Nanobody variants against a DUF3887 domain-containing protein

Target, a DUF3887 domain-containing protein from Gammaproteobacteria: MNGNNDHRADYFGCYGQTTEDALGQLLWVVEQALMAHESGDYQALRAVITDSLAGKITPAGFQRAHETLAPELGRQVSKRLLGALNRGGNPRLLFVARYEGAQDDILISVTFSNHTYPPLIDELWIE

Starting nanobody, numbered sequentially rather than by an antibody scheme: EVQLVESGGGLVQPGGSLRLSCAASGFTVSSYKMSWVRQAPGKGLEWIGRIDTDGSTYYNPSLKSLVTISRDNSKNTLYLQMNSLRAEDTATYYCARFKKRIRLGSDDTYDYWGQGTTVTVSS

This is the structural model for those sequences.
């Protein structure tokens, strides 16, 4: 009975044997996506998102967002992981971030597909 | 029904000034982050600036010295003051309301846009 705890990540499936291992992989992917957004590099973003998300974040739409939303937010000043959620087997990470262009805390929500290896982002939201 | 209606555009000489208005209805303008965005003929969208719910303003650094955003809550209206206008400022100017939740990297940041008002800077 106790072996269940040790032979897979708590709620991330194939990304690691522990929550810490899984988070390490997932956090790296989040950083790549955020850097791609900040720099306007669609190909870098495309490399870390699912085909489903790429249908929603097209090259043309990404360029338009980069020309409007990225200047509105400015550079990310800080980011802190708030927690990790199991959403039907899909990992979801929540971050609080600060940006140059906002006084308010910004919530970043990143959902991964549990069907891909390496991990790919399936949803990427801010509030 | 939510509506945003821009007005105040027109022909202005280089060096001139112009104030655009965005009349909001169907929601309280101070409850949402609101942006001004412009599109020059044949070009992409360019973000001008934003006013947050607390009244703080943020501007595109390339335009910061030329524009001022303000809000009159009693008239539920947003304003864009533009000074020292140049031919390159010729564009259609839009006000837009931020979604409460937006997809990062997507152009669906705003849920409502005005029809736009056209500013032509020409001698």
């Amino acid at each position: 009975m106790n072996g269940n705890n040790d032979h897979r990540a708590d709620y991330f499936g194939c990304y690691g044997q522990t929550t810490e291992d899984a988070l390490g992989q997932l956090l790296w992917v989040v950083e790549q996506a955020l850097m791609a957004h900040e720099s306007g590099d669609y190909q870098a973003l495309r490399a870390v998102i699912t085909d489903s998300l790429a249908g929603k974040i097209t090259p043309a739409g990404f360029q338009r967002a980069h020309e409007t939303l990225a200047p509105e937010l400015g550079r990310q000043v800080s980011k802190r992981l708030l927690g990790a959620l199991n959403r039907g087997g899909n990992p979801r990470l929540l971050f609080v971030a600060r940006y140059e262009g906002a006084q308010d805390d910004i919530l970043i929500s990143v959902t991964f597909s549990n069907h891909t290896y390496p991990p790919l982002i399936d949803e990427l939201w801010i509030e | 029904e939510v509506q945003l209606v821009e007005s105040g555009g027109g022909l202005v000489q280089p060096g001139g000034s112009l104030r655009l208005s965005c009349a909001a209805s169907g929601f309280t303008v101070s409850s949402y982050k609101m942006s001004w965005v412009r599109q020059a003929p044949g070009k992409g969208l360019e973000w001008i600036g934003r006013i947050d719910t607390d009244g703080s303003t943020y501007y595109n650094p390339s335009l910061k010295s030329l524009v001022t955003i303000s809000r009159d809550n009693s008239k539920n209206t947003l304003y864009l003051q533009m000074n020292s206008l140049r031919a390159e400022d010729t564009a259609t100017y839009y006000c837009a309301r931020f979604k409460k939740r937006i997809r990062l990297g997507s152009d669906d940041t705003y849920d409502y846009w005005g029809q736009g008002t056209t500013v032509t800077v020409s001698s």

All structures and binding outcomes here were computed, not measured.

With Ile102Leu, the nanobody was predicted to bind far better than the starting design. In CDR3, isoleucine had packed against target Ile126 and shared a backbone hydrogen bond with it. Leucine kept both contacts and also reached target Leu69, suggesting better coverage of this hydrophobic patch. Elsewhere, binder Lys33 gained a salt bridge to target Asp104 and binder Thr109 a hydrogen bond to target Thr68, while binder Asp107 lost some packing. This variant became the current lead.

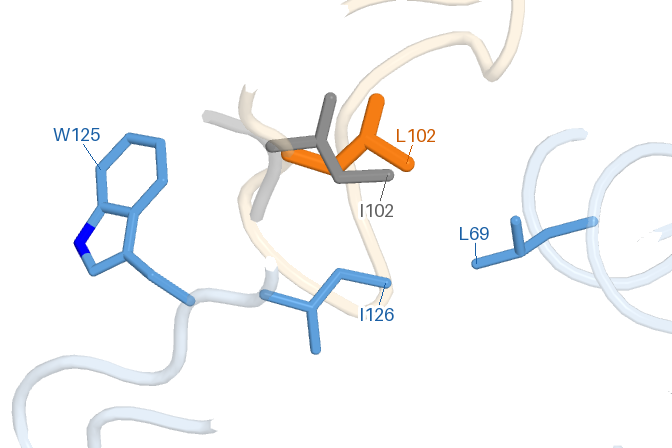
Ile102Leu, with the old side chain in gray, the new one in orange, and target Leu69, Trp125 and Ile126 in blue. These views use one predicted model apiece and draw its polar contacts as dashes; the text counts only contacts that most of the models share.

The Arg103Gln variant was assessed next, and its predicted binding was on par with the current lead. The CDR3 arginine had rested against target Trp125 and Lys56, close to the lysine's like charge. Glutamine kept only the tryptophan contact, so relief from repulsion may have offset the lost packing. Arg103 stayed.

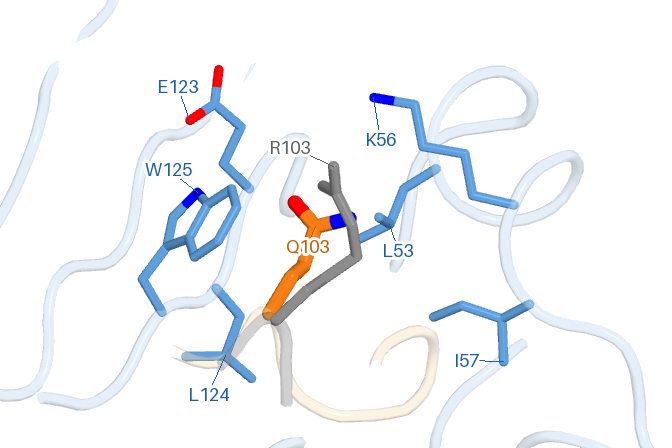
Arg103Gln near target Lys56, Ile57 and Trp125.

Tyr58Arg left the modelled stability of the complex about unchanged. In CDR2, tyrosine had touched target Gly101 and Ala102 and hydrogen-bonded to the backbone of target Gln103. Arginine retained just the Gly101 contact, which suggested that the others contributed little in this setting. The mutation was not kept.

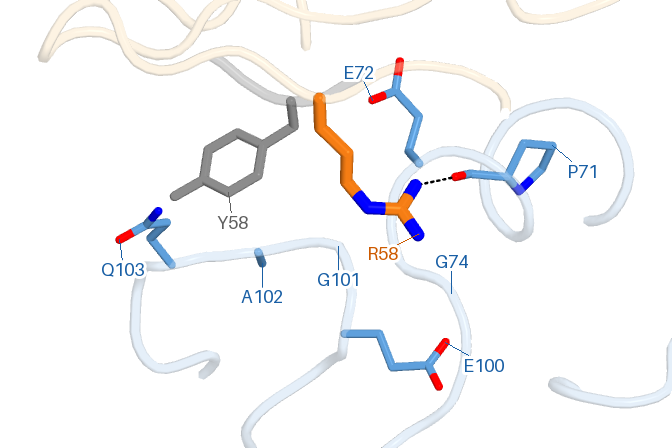
Tyr58Arg beside target Gly101, Ala102 and Gln103.

With Lys33His, the nanobody ranked alongside the current lead in predicted binding. The salt bridge from this CDR1 position to target Asp104 became a hydrogen bond, apparently an adequate way to engage the carboxylate. The current lead kept its lysine.

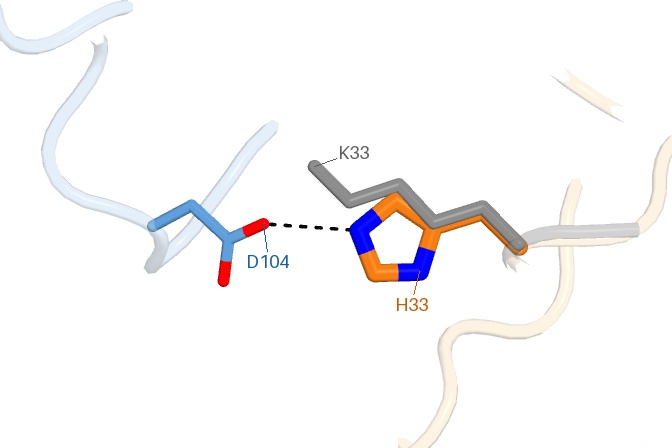
Lys33His facing target Asp104.

For Arg103Gln + Leu104Ile, computed binding was far weaker than for the current lead. Binder Arg103 had contacted target Lys56 and Trp125, while its CDR3 neighbour Leu104 had nestled against target His37, Leu124 and Ile126, with a backbone hydrogen bond to Leu124. The variant could not be placed reliably on the target and was dropped. Since Arg103Gln alone had been tolerated, suspicion fell on position 104.

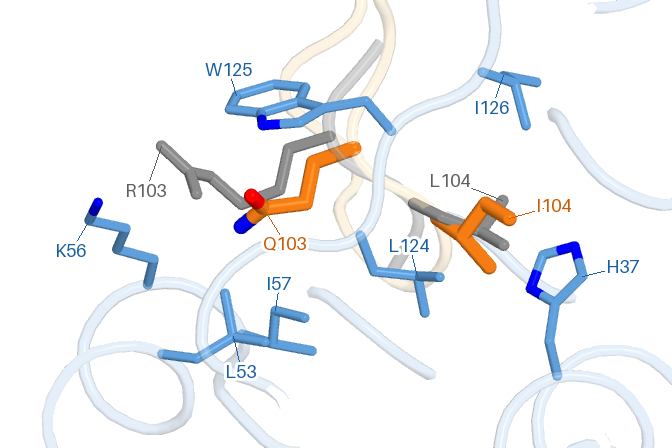
Arg103Gln + Leu104Ile among target His37, Lys56, Leu124, Trp125 and Ile126.

Leu104Ile alone was predicted to destabilize the complex severely. Again no dependable pose emerged, so this mutation was enough to cause a large loss. Isoleucine is as hydrophobic as leucine but branches closer to the backbone, a shape that may fit poorly between target His37 and Leu124. Binder Leu104 was retained.

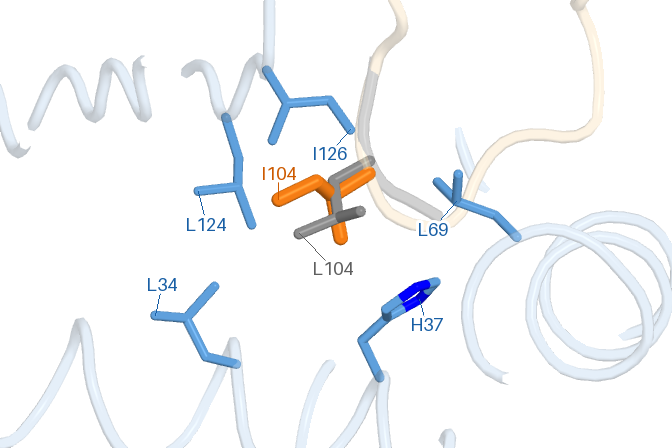
Leu104Ile surrounded by target Leu34, His37, Leu69, Leu124 and Ile126.

With Ser35His, predicted binding fell far below that of the current lead. The small CDR1 serine had hydrogen-bonded to target Glu72, whereas histidine found no lasting contact. Binder Trp47 also lost its hydrogen bond to that glutamate, and binder Lys33 lost its salt bridge. The bulkier ring probably disturbed the polar arrangement around the carboxylate, and extra CDR3 packing did not compensate. The variant was discarded.

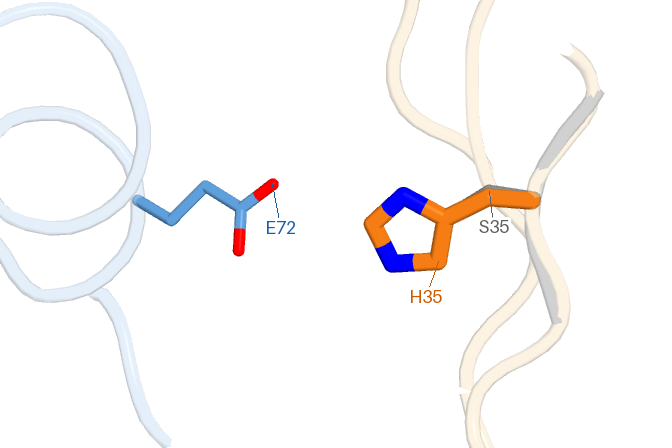
Ser35His near target Glu72, with the old binder superimposed on the new pose.

The Tyr58Arg + Leu104Ile variant had much weaker predicted binding than the current lead. Binder Arg58 still touched target Gly101 and exchanged tyrosine's other contacts for hydrogen bonds to the backbone of target Pro71 and Glu72. This time binder Ile104 was placed, and it reproduced leucine's contacts, so the contacts did not explain the loss. The earlier variants pointed to Leu104Ile as the likely cause, and the pair was set aside.

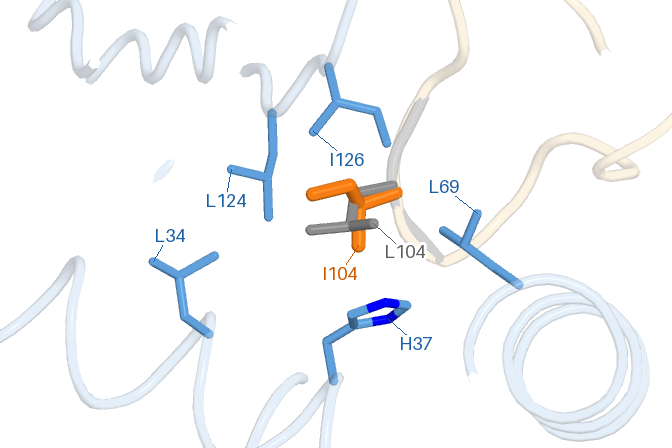
Leu104Ile in the double variant, with target His37, Leu124 and Ile126.

Asp52Arg strongly destabilized the modelled complex. The CDR2 aspartate had sat near the like charge of target Asp104. Arginine instead formed a salt bridge with target Glu72 and a hydrogen bond to the backbone of target Gly101. However, binder Ser35 and Trp47 lost their hydrogen bonds to Glu72, and binder Lys33 lost its salt bridge. The new charge pair seemed to displace a more valuable network, and it was not carried forward.

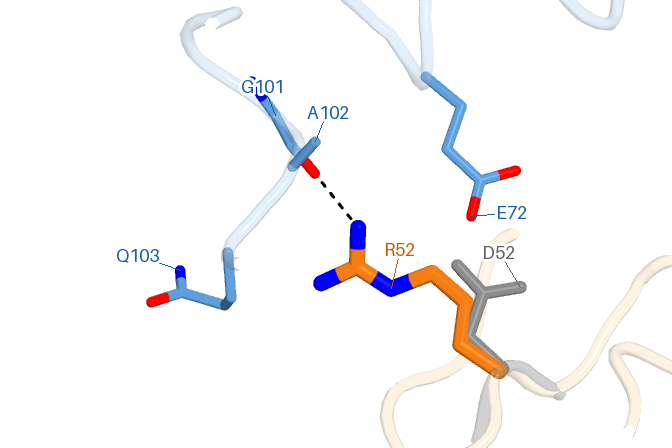
Asp52Arg with target Glu72, Gly101, Ala102 and Gln103, the old binder overlaid on the new pose.

With Tyr58Arg + Leu102Ile, the nanobody ranked above the current lead in predicted binding. Binder Arg58 gave up tyrosine's contacts with target Ala102 and Gln103, stayed against Gly101, and hydrogen-bonded to the backbone of target Pro71 and Glu72, a role suited to its long reach and several donors. The restored binder Ile102 touched both target Leu69 and Ile126, as leucine had. Binder framework residue Leu45 also gained contacts with target Arg64 and Glu67. Arginine had been neutral beside Leu102, and isoleucine had fared worse than leucine beside Tyr58, so the benefit appeared to depend on the combination. This variant became the current lead.

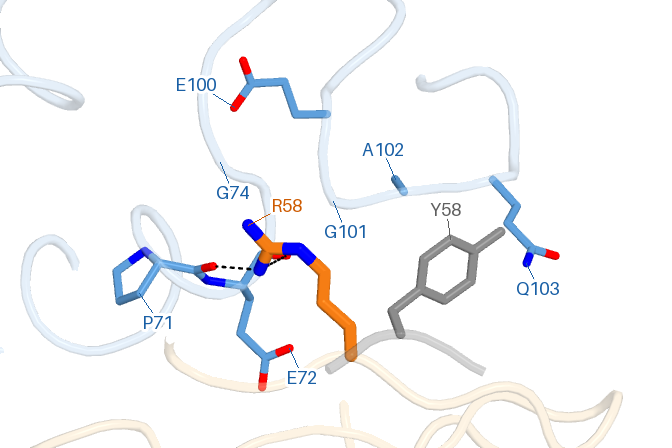
Tyr58Arg in the double variant, with target Pro71, Glu72 and Gly101.

For Ser106Trp, predicted binding was far weaker than for the current lead. The CDR3 serine had only grazed target Lys56, Ile57, Gly61 and Ala65. Tryptophan pressed against target Leu53 and Ile57, but binder Leu45 lost its contacts with target Arg64 and Glu67. Accommodating the large ring may have shifted the framework away from that helix. Serine was kept.

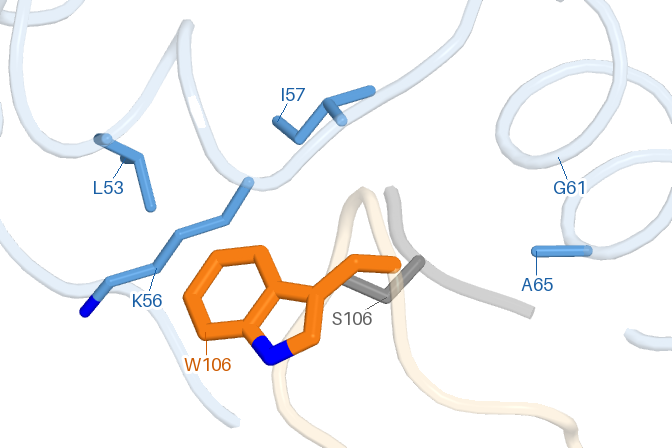
Ser106Trp beside target Leu53, Lys56, Ile57, Gly61 and Ala65.

Arg103Phe + Leu104Gln was computed to destabilize the complex greatly. Binder Arg103 had lain against target Lys56, Ile57 and Trp125, and binder Leu104 against target His37 and Leu124, but the variant gave no trustworthy pose for comparison. Putting a polar amide in leucine's largely hydrophobic site was a plausible cause, although neither mutation was tried alone. Both were rejected.

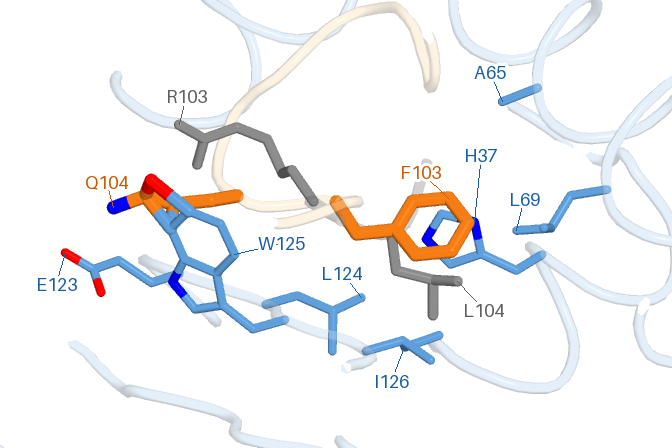
Arg103Phe + Leu104Gln among target His37, Leu124, Trp125 and Ile126.

With Arg101Gln + Tyr110Phe, the nanobody was expected to bind far less well than the current lead. In CDR3, Gln101 still touched target Trp125 but lacked arginine's salt bridge to target Glu127. Binder Phe110, without the hydroxyl, lost the hydrogen bond to target Glu72 as well as the packing against it and target Thr68. Binder Lys33 and Ser35 lost their polar contacts too. Either mutation could have been responsible, and neither was kept.

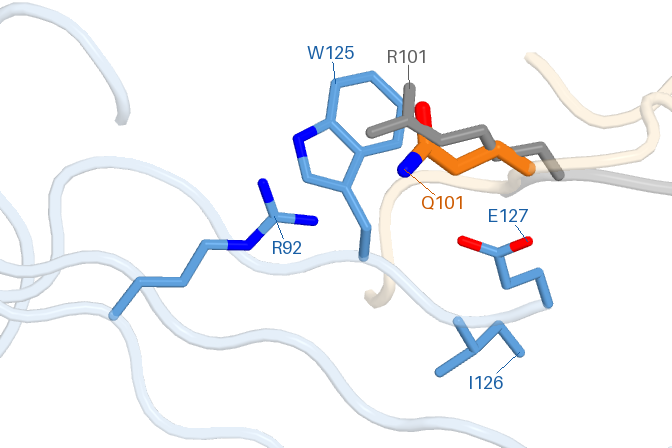
Arg101Gln near target Arg92, Trp125, Ile126 and Glu127.

The Phe98Trp + Ser106Ile variant showed weaker computed binding than the current lead. In CDR3, Trp98 preserved phenylalanine's packing against target Leu69 and Glu72, reached target Leu73 and added a hydrogen bond to Glu72. Binder Ile106 settled against target Lys56 and Ile57, which serine had only brushed. Yet binder Leu45 again let go of target Arg64 and Glu67, suggesting that local bulk came at the framework's expense. The current lead was unchanged.

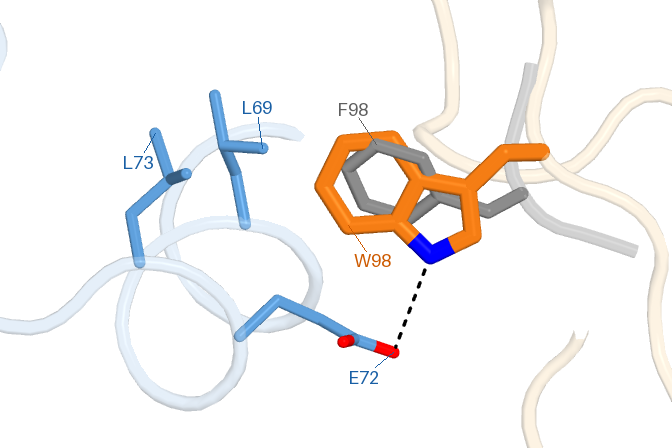
Phe98Trp beside target Leu69, Glu72 and Leu73.

Thr53Ser made essentially no difference to the predicted stability of the complex. Neither side chain at this CDR2 position held a consistent contact with the target, which probably explained the tolerance, although binder Leu45 lost its packing against target Glu67. Threonine stayed.

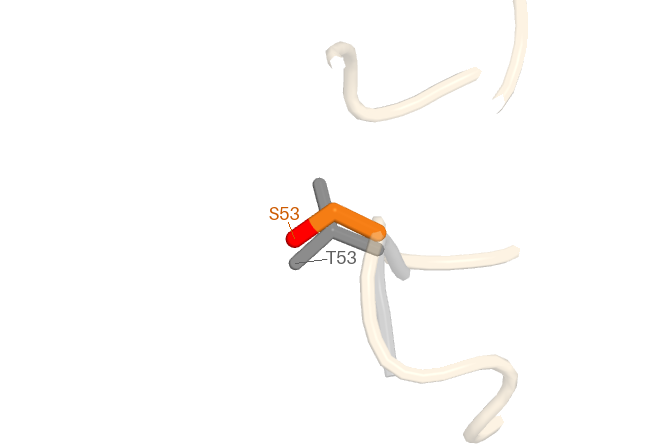
Thr53Ser, with no target residue near enough to be drawn.

With Phe98Pro + Arg103Tyr, predicted binding dropped far below that of the current lead. Proline lost phenylalanine's contacts with target Leu69 and Glu72. Tyrosine stayed against target Trp125 but traded target Lys56 and Ile57 for Glu123, and the polar contacts of binder Lys33 and Ser35 disappeared. Removing an aromatic ring while constraining the backbone could have distorted CDR3, but the two mutations' effects were not separated. The pair was discarded.

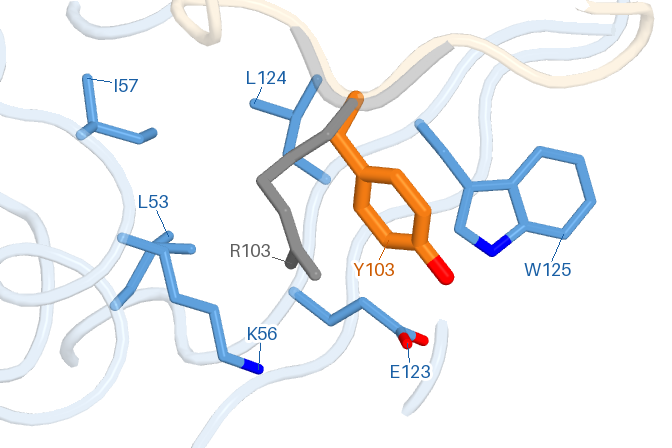
Arg103Tyr near target Lys56, Ile57, Glu123 and Trp125.

For Ser106Met, modelled binding was weaker than for the current lead. Methionine turned serine's glancing contacts with target Lys56 and Ile57 into packing, while binder Leu45 lost its hold on target Arg64 and Glu67. Every variant with a larger residue at binder position 106 shared that loss, supporting the inference that even a flexible side chain there altered how the nanobody sat. Serine was retained.

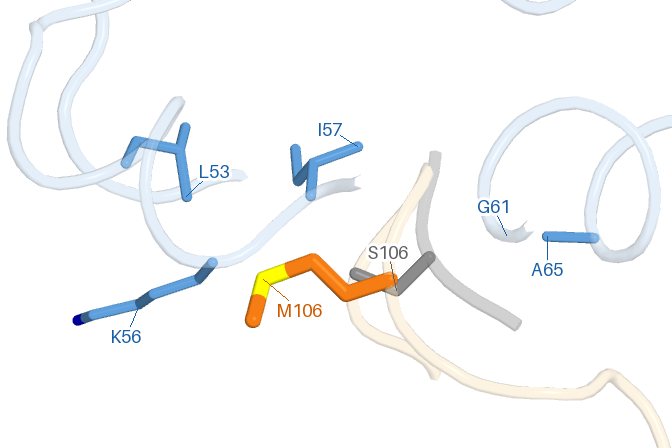
Ser106Met alongside target Leu53, Lys56 and Ile57.

Ile102Thr was predicted to destabilize the complex sharply. Threonine kept the packing and backbone hydrogen bond with target Ile126 but no longer reached target Leu69, and binder Lys33 and Ser35 lost their polar contacts. The smaller, more polar side chain apparently could not span the hydrophobic patch, and it was not adopted.

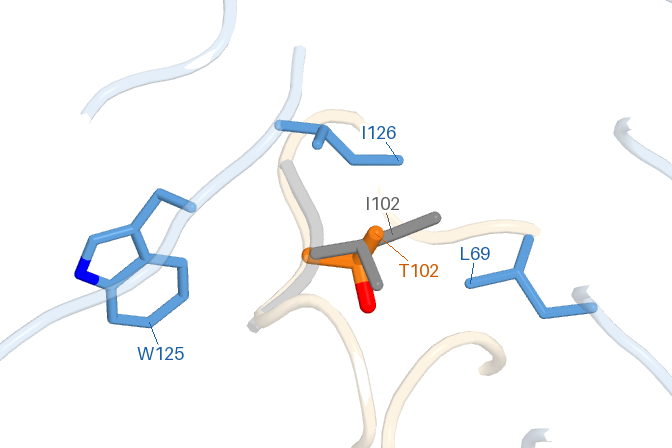
Ile102Thr with target Leu69, Trp125 and Ile126.

The best design overall was the lead produced by Tyr58Arg + Leu102Ile: EVQLVESGGGLVQPGGSLRLSCAASGFTVSSYKMSWVRQAPGKGLEWIGRIDTDGSTRYNPSLKSLVTISRDNSKNTLYLQMNSLRAEDTATYYCARFKKRIRLGSDDTYDYWGQGTTVTVSS

Because position 102 had returned to isoleucine, this design differed from the start only by Tyr58Arg. Its predicted binding was far better than that of the starting nanobody, and its interface was modelled with confidence.

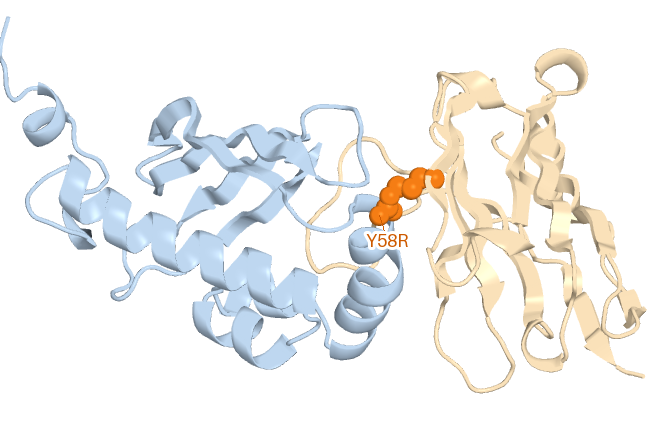
The whole final complex, with the target in pale blue, the binder in pale orange and the Tyr58Arg side chain as orange spheres.

Taken together, the predictions favored a CDR3 that paired its backbone with the target strand at Leu124 and Ile126 and covered the adjoining hydrophobic surface. That meant leucine at binder position 104 and, at 102, an aliphatic residue reaching target Leu69. Leu102 did better with Tyr58, while Ile102 with Arg58 did best. The favored designs also surrounded target Glu72 with binder Ser35, Trp47, Arg50, Phe98 and Tyr110, combining hydrogen-bond donors with aromatic packing. In the best design, binder Lys33, Arg101 and Asp107 formed salt bridges with target Asp104, Glu127 and Arg64, respectively, and binder Leu45 lay against the target helix at Arg64 and Glu67.

The predictions tolerated histidine at binder position 33, serine at 53 and glutamine at 103. They disfavored isoleucine at 104, threonine at 102, larger residues at 106, and bulky replacements at 35 or 52 that disrupted the bonds to target Glu72. A new local contact was generally not favored when established contacts elsewhere were lost with it.